Substitutions in a minibinder against a Methylotuvimicrobium protein

The starting design was a 64-residue minibinder with a short strand and four helices, seated against a putative restriction endonuclease domain-containing protein from Methylotuvimicrobium. All structures and binding effects described here were computed, and none was tested by experiment.

Target sequence: MQTAIQKHLFSISDYDRMAECGLFDEDSRIELIDGEFFDMAPIGSRHASIVSFLASALIKQLSDRAIVRIQDPVRLGDFSVPQPDLAAVEPKTDFYRTRHPEANEILLLIEVSDSTASYDLNTKIPLYAKYAIPECWLIDIDKKTVTCFTEPLENSYKMQHIYHADESVQSIQFDCLSINLGSLLD

Starting binder sequence: RRAYRRITAQEFLRSPRFQRLPERIRELFREAVRIQSSSDGGEDPEARASVRELLSEAVDEARR

Computed backbone of the complex, before any changes:
């Protein structure tokens, strides 16, 4: 980056007020990352099918051990509100009715990447490590892989395990969670 | 394929989603960004309080 220190940083509090004013429509995926907004075009059917499969599998296998969030905001520090494709978060009796989950309540984040694998790997995965999210999965549709990242340290994960198509991905955070995407990656 | 791009504060103020807001709300947001973009505005507690007040007024206006 050649630019000077940015003076136009938006906080999570600014994001909340903008959302309440109706600034964010439901047709777009807009994220706040380190005080800057990122916009993404709507997802395609292949991406959506994998998210749907994962959502069903997570809900069934995790049962009441976690609440599953689907393409919903999470709050990381004062300047980041990403919208991961899936999140498994600490159970809460009101299901986060009054606020979105924060970093210490997030147990697993999953990103499904069509053409965005470089952005997810270079921006979102390091962000999640920075806030000590204990486990993240990156599903790369083009490469037909799932990379499981664990042991966050500063802005990276110390451990990763790459699973190929037709292998079962085993969660470290949840011993009851094992997912095989099968032909959905083909 | 889908694209991911950064949106600066100034680009956001020109975006279609911003332009769909009522004029009064847009004026309040523009002033908040102006204050925050000064050399010390984003770090100055009084400037941050002014930004919070302007954004709170925008919320009140949106609820009317």
């Amino acid at each position: 980056m050649q630019t000077a220190i940015q003076k136009h940083l938006f906080s999570i509090s600014d994001y909340d007020r903008m959302a309440e004013c109706g600034l964010f429509d439901e047709d777009s995926r807009i994220e706040l990352i380190d005080g800057e907004f990122f916009d993404m075009a709507p997802i395609g059917s292949r991406h959506a099918s994998i998210v749907s499969f994962l959502a069903s599998a997570l809900i069934k296998q995790l049962s009441d051990r976690a609440i599953v969030r689907i393409q919903d905001p999470v709050r990381l520090g004062d300047f980041s509100v990403p919208q991961p494709d899936l999140a498994a978060v600490e159970p809460k009796t009101d299901f986060y009715r009054t606020r979105h989950p924060e970093a210490n309540e997030i147990l697993l984040l999953i990103e499904v990447s069509d053409s965005t694998a470089s952005y997810d790997l270079n921006t979102k995965i390091p962000l999640y490590a920075k806030y000590a999210i204990p486990e993240c999965w990156l599903i790369d549709i083009d490469k037909k892989t799932v990379t499981c990242f664990t042991e966050p340290l500063e802005n990276s994960y110390k451990m990763q395990h790459i699973y190929h198509a037709d292998e079962s991905v085993q969660s470290i955070q949840f011993d009851c969670l094992s997912i095989n995407l099968g032909s959905l990656l083909d | 394929r889908r694209a991911y791009r950064r949106i600066t504060a100034q680009e956001f103020l020109r975006s279609p989603r911003f332009q769909r807001l009522p004029e009064r709300i847009r004026e309040l947001f523009r002033e908040a960004v102006r204050i925050q973009s000064s050399s010390d505005g984003g770090e100055d507690p009084e400037a941050r309080a002014s930004v919070r007040e302007l954004l709170s007024e925008a919320v009140d206006e949106a609820r009317r």

The binder's strand ran alongside a target strand, with binder R5 and I7 making backbone hydrogen bonds to target D39 and F37. Binder F12, F18, L21 and F29 covered a hydrophobic patch around target M18, C21 and L23. The binder's fourth helix lay against the target helix carrying D14, R17 and E20.

Round 1 introduced A3W+S56N. In the binder's strand, A3 had only grazed target D39, M40 and A41, while S56 in the fourth helix had just reached target R17. As a variant of the starting design, A3W+S56N was predicted to be a stronger binder, and it became the current lead. W3 settled against the same target residues and made a backbone hydrogen bond to A41, while N56 hydrogen-bonded to target R17. Either the broad indole or the longer polar side chain could have supplied the gain.

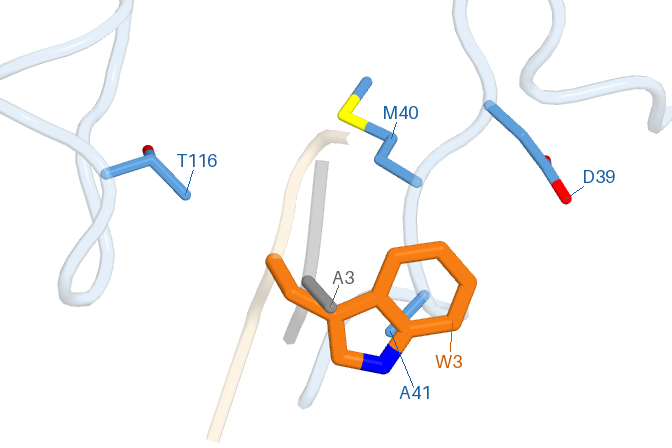
A3W is shown with the old side chain in gray, the new one in orange, and target D39, M40, A41 and T116 in blue. Throughout, dashed lines are the polar contacts of just the one model drawn; the description keeps to bonds found in a majority of the models.

Round 2 tested A62V, at a fourth-helix alanine that touched target C21. For this variant, the interface was predicted to bind no differently, and the lead was unchanged. Valine still met C21, so its extra methyl groups apparently found little more to cover.

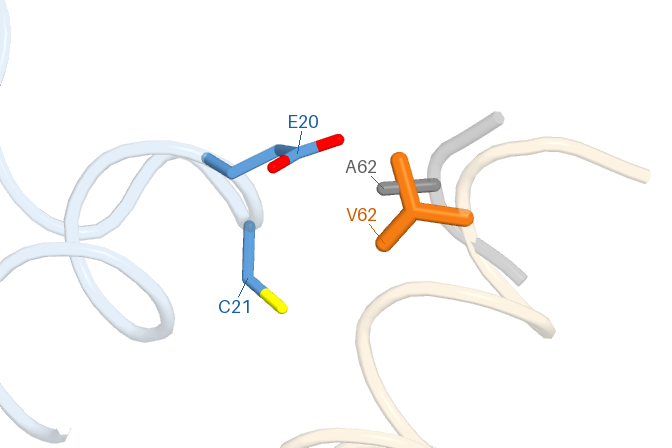
A62V is shown beside target E20 and C21.

Round 3 made Y4A in the strand, where the tyrosine had rested against target M40, T116 and Y119. What Y4A did was leave predicted binding as it was, and it was not kept. Alanine still reached M40 and Y119, suggesting that the aromatic ring was dispensable in this design.

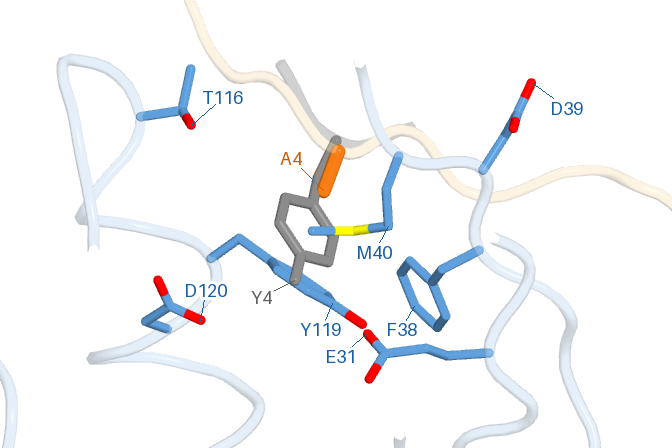
Y4A is shown among target residues including M40, T116 and Y119.

Round 4 placed G41E in a binder loop, at a position with no lasting target contact. As a variant of the current lead, G41E was predicted to be an equally effective binder, and it was set aside. The glutamate found no steady partner either, probably remaining in solvent.

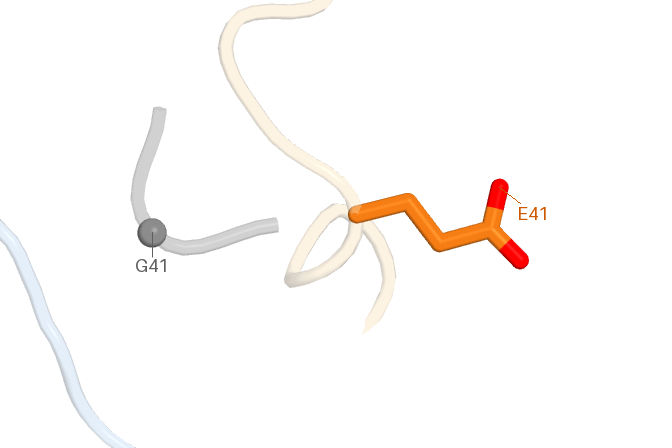
G41E is shown with the old binder laid onto the new pose and no target residue near enough to draw.

Round 5 combined R2N+Y4G. Binder R2, in the opening loop, had hydrogen-bonded to target H47, touched D114 and sat near the like-charged R29, while Y4 lay against target M40, T116 and Y119. For this variant, the modeled interface bound no differently, so the lead stood. N2 had no steady contact, and G4 exchanged the ring's contacts for a backbone hydrogen bond to target D39. Binder W3 gained target P42 but lost its bond to A41, and these changes may have balanced out.

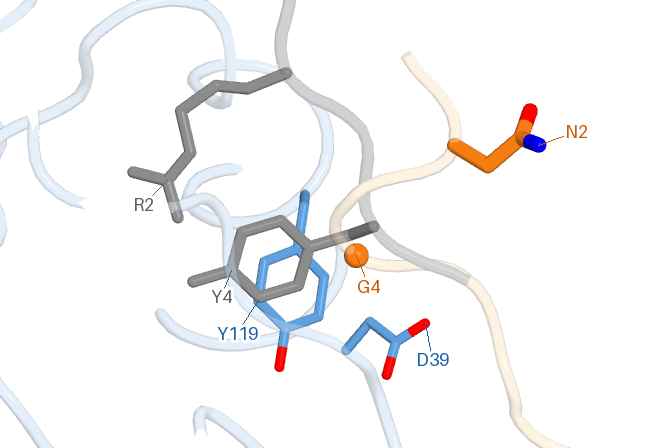
R2N+Y4G is shown near target D39 and Y119, with the old binder laid onto the new pose.

Round 6 tried L21V, shortening a binder loop residue that leaned on target L23. L21V essentially left predicted binding where it was and was not adopted. Valine preserved the contact, which seemed to suffice even though binder R17 lost its hold on target L23.

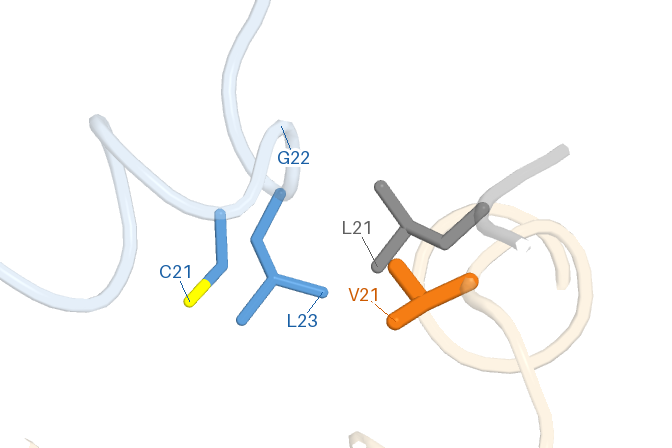
L21V is shown with target C21, G22 and L23.

Round 7 reversed a charge in the fourth helix with R52D, where the arginine had only brushed target R17. As a variant of the current lead, R52D was predicted to be a far stronger binder, and it took over as lead. D52 formed a salt bridge and a backbone-involving hydrogen bond with target R17, and binder R48 gained a salt bridge to target D14. Replacing a repulsive pair of arginines with complementary charges was the likely cause. That benefit apparently outweighed the new like-charge approaches of D52 to target D14 and of R48 to target R17.

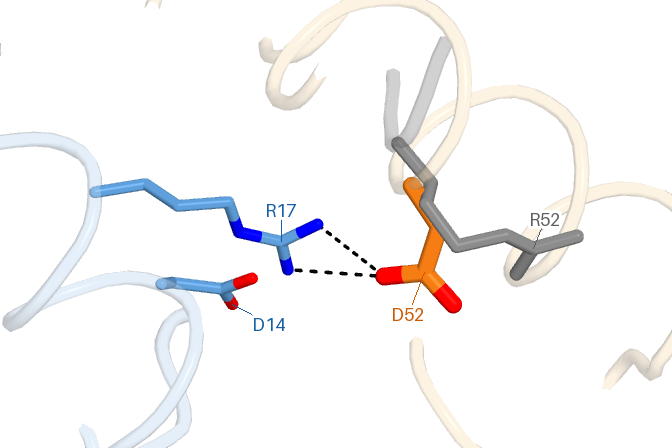
R52D is shown with target D14 and R17.

Round 8 returned to the binder leucine beside target L23 with L21I. For this variant, the interface was computed to bind no differently, and leucine stayed. Isoleucine also touched L23. Together with the valine result, this suggested that the site accepted aliphatic side chains of several shapes.

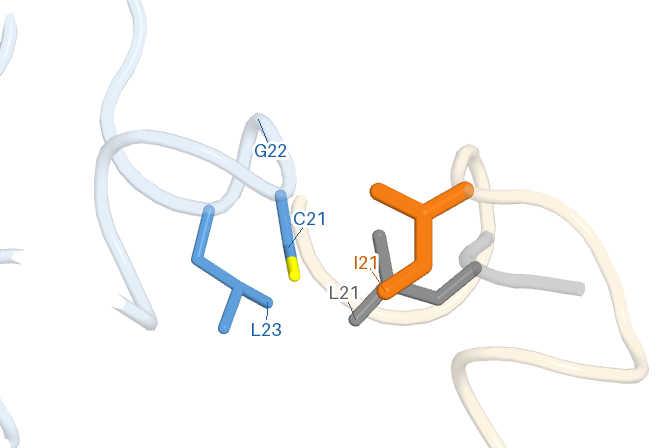
L21I is shown with target C21, G22 and L23.

Round 9 introduced A58M in the fourth helix, where alanine had scarcely reached target C21. What A58M did was boost predicted binding, and it was carried forward. Methionine lay against target C21 and L23, so its long, flexible side chain probably filled spare room on the hydrophobic patch. Other contacts shifted too, with binder R5 gaining a salt bridge to target D39 and binder F29 losing target C21.

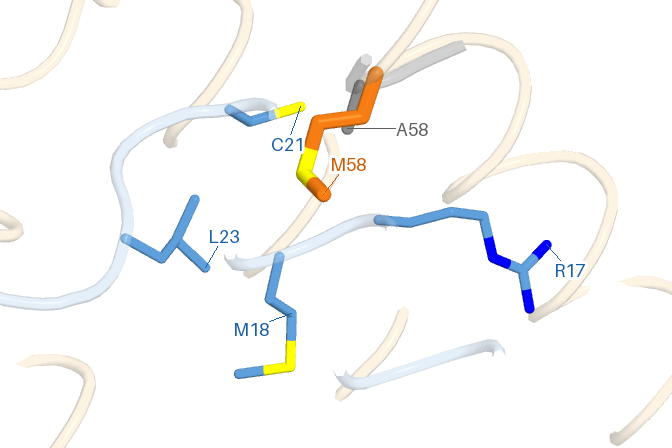
A58M is shown with target R17, M18, C21 and L23.

Round 10 combined R5M+F29L+R48Y+R63G. Binder R5, R48 and R63 had formed salt bridges with target D39, D14 and E20, respectively, and F29 in the third helix had pressed against target M18 and L23. As a variant of the current lead, this was predicted to be a far weaker binder, and it was discarded. No reliable bound arrangement emerged, so new contacts could not be assigned. Loss of the charge pairs, the aromatic ring or both could have been responsible.

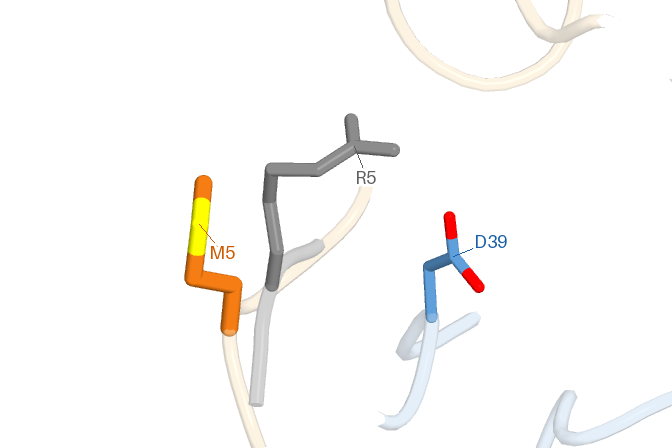
R5M is shown with target D39.

Round 11 combined A9P+F12M+G42Q+D60A. In the first helix, A9 had touched target H8, and F12 had contacted target M18, L23 and F24. Loop residue G42 had grazed target Q6, while D60 in the fourth helix had no steady partner. For this variant, the interface was predicted to bind better, and all four substitutions entered the lead. P9 rested on target L9 and F10, and M12 on target M18 and F37. Q42 hydrogen-bonded to the backbone of target H8 and touched F79, while A60 stayed out of contact. A broader grip near the target's amino terminus may have helped, although no substitution was tested alone.

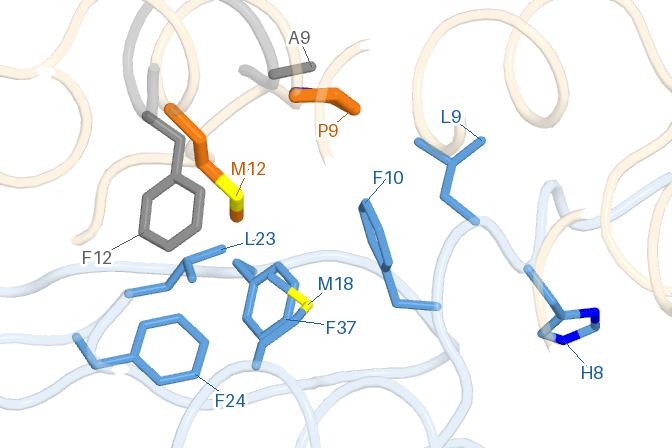
A9P+F12M is shown with target H8, L9, F10, M18, L23, F24 and F37.

Round 12 tested Y4N, at the strand tyrosine that now touched target M40 and Y119. What Y4N did was reduce predicted binding, so tyrosine remained. Asparagine kept both neighbors, but binder I7 lost target I30 and binder M58 lost target M18. Since earlier variants had tolerated alanine and glycine, ring loss alone seemed an unlikely explanation. A polar amide may have suited these largely nonpolar neighbors poorly, or the newer lead may have been less forgiving.

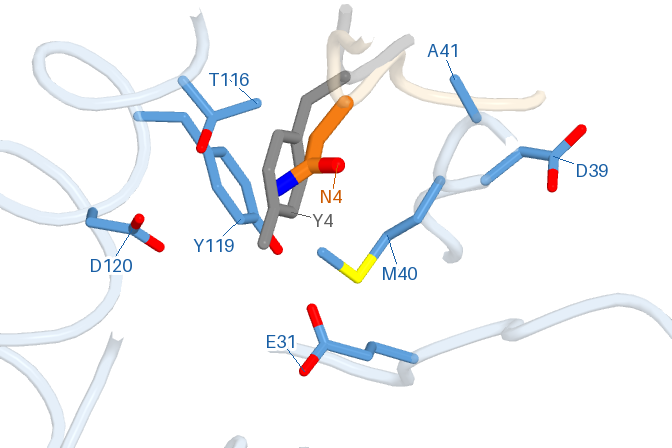
Y4N is shown among target residues including D39, M40 and Y119.

Round 13 made F29K, replacing the third-helix ring that lay against target M18 and L23. As a variant of the current lead, F29K was predicted to be a far weaker binder and was rejected. The binder could no longer be placed with confidence. Burying a charge on the hydrophobic patch was probably costly and might also have disturbed the binder's fold.

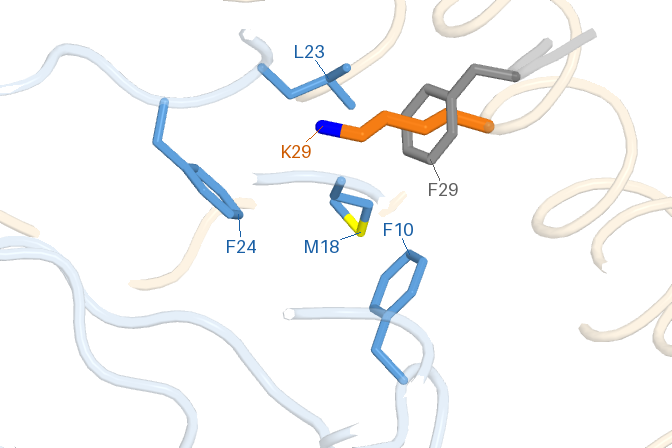
F29K is shown laid onto the earlier design's pose, with target F10, M18, L23 and F24.

Round 14 tried E43G, at a binder loop residue without a persistent target contact. For this variant, the interface was expected to bind no differently, and the lead was retained. Glycine likewise stayed clear of the target, suggesting that this side chain mattered little to the interface.

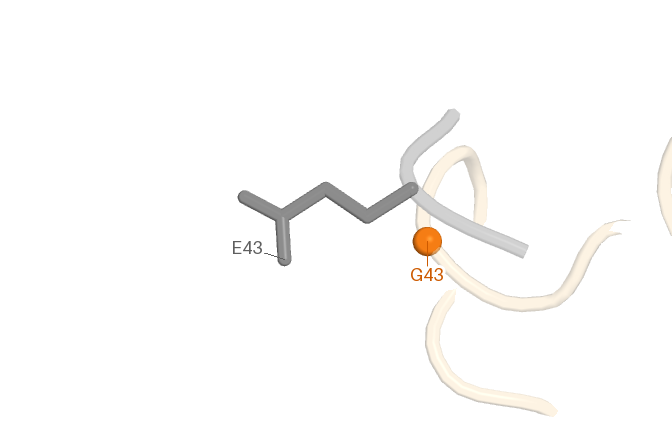
E43G is shown with no target residue near enough to draw.

Round 15 combined W3F+Y4F+R5E+V59W. Binder W3 had covered target D39 through A41, Y4 had touched target M40 and Y119, and R5 had paired with the backbone of target D39. V59, in the fourth helix, had met target R17 and C21. What these substitutions did was sharply reduce predicted binding, and none was kept. F3 moved to target T116, S118 and Y119, giving up the backbone bond to A41. F4 added target F38, and W59 hydrogen-bonded to target E20. E5 kept its backbone bond but brought a negative charge near target D39. That charge and the displacement at position 3 were plausible causes, though neither was isolated.

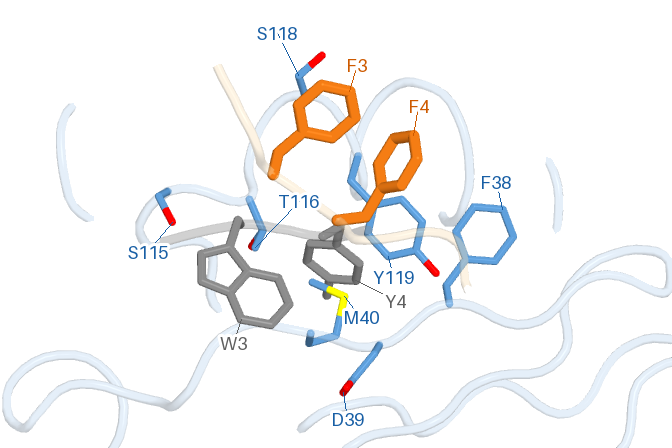
W3F+Y4F is shown among target residues including F38, M40, T116, S118 and Y119.

Round 16 combined R2E+Y4L+Q36N+A62M. Binder R2 had bonded to the backbone of target P42 and touched D114, and Q36 in the third helix had bonded to the backbone of target L9. Y4 had contacted target M40 and Y119, and A62 target C21. As a variant of the current lead, this was predicted to be a weaker binder, and it was dropped. E2 shifted to target A41 and S115, and the shorter N36 bonded to the backbone of target K7. L4 added target F38, and M62 stayed on C21. Binder I7 lost its packing against target I30 and F37, and M58 lost target M18, hinting at a looser fit that could not be traced to one substitution.

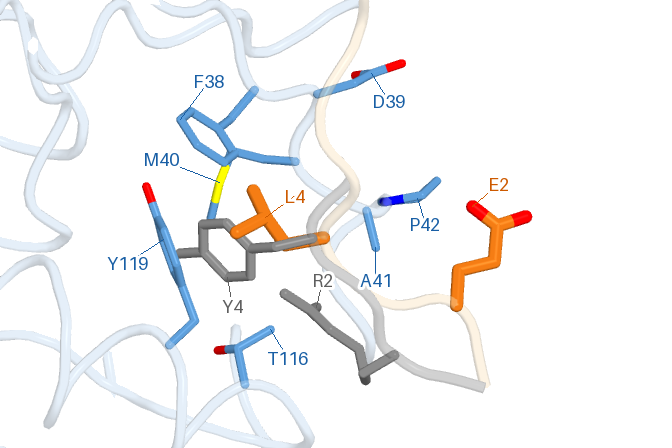
R2E+Y4L is shown among target residues including F38, M40, A41, P42 and Y119.

Round 17 tested R6K in the strand, where arginine had formed a salt bridge with target E36 and lain against F38. For this variant, the interface was predicted to bind no differently, and arginine was retained. Lysine reproduced both interactions, so a long, positively charged side chain appeared sufficient.

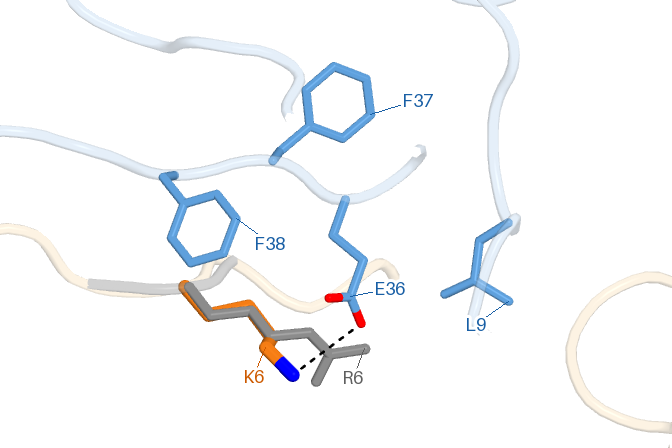
R6K is shown with target L9, E36, F37 and F38.

The best design overall was the lead from round 11, carrying A3W+A9P+F12M+G42Q+R52D+S56N+A58M+D60A. It was predicted to bind far better than the starting design, and its interface was modeled with confidence.

Final binder sequence: RRWYRRITPQEMLRSPRFQRLPERIRELFREAVRIQSSSDGQEDPEARASVDELLNEMVAEARR

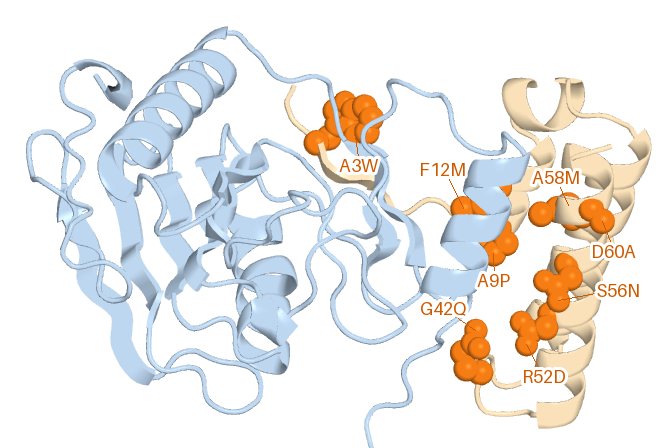
The final complex is shown with the target in pale blue, the binder in pale orange, and side chains that differ from the start as orange spheres.

Overall, the predictions favored a binder that matched the charges on the target helix. The clearest gain came from aspartate at binder position 52 facing target R17, accompanied by N56 and by arginines at 48 and 63 facing target D14 and E20. Over target M18, C21 and L23, they favored substantial nonpolar side chains, particularly methionine at binder position 58 and phenylalanine at 29. The favored strand kept its backbone pairing with target F37, D39 and A41 and offered arginine or lysine at position 6 to target E36. Binder W3, P9, M12, Q42 and N56 all contacted the target, though they were introduced only in groups.

Binder positions 21 and 62 tolerated modest aliphatic changes, and loop positions 41 and 43 offered no predicted gain. The predictions argued against lysine at 29 and asparagine at 4 and, less certainly, against removing several salt bridges together or placing acidic residues at 2 and 5, near the target's aspartates.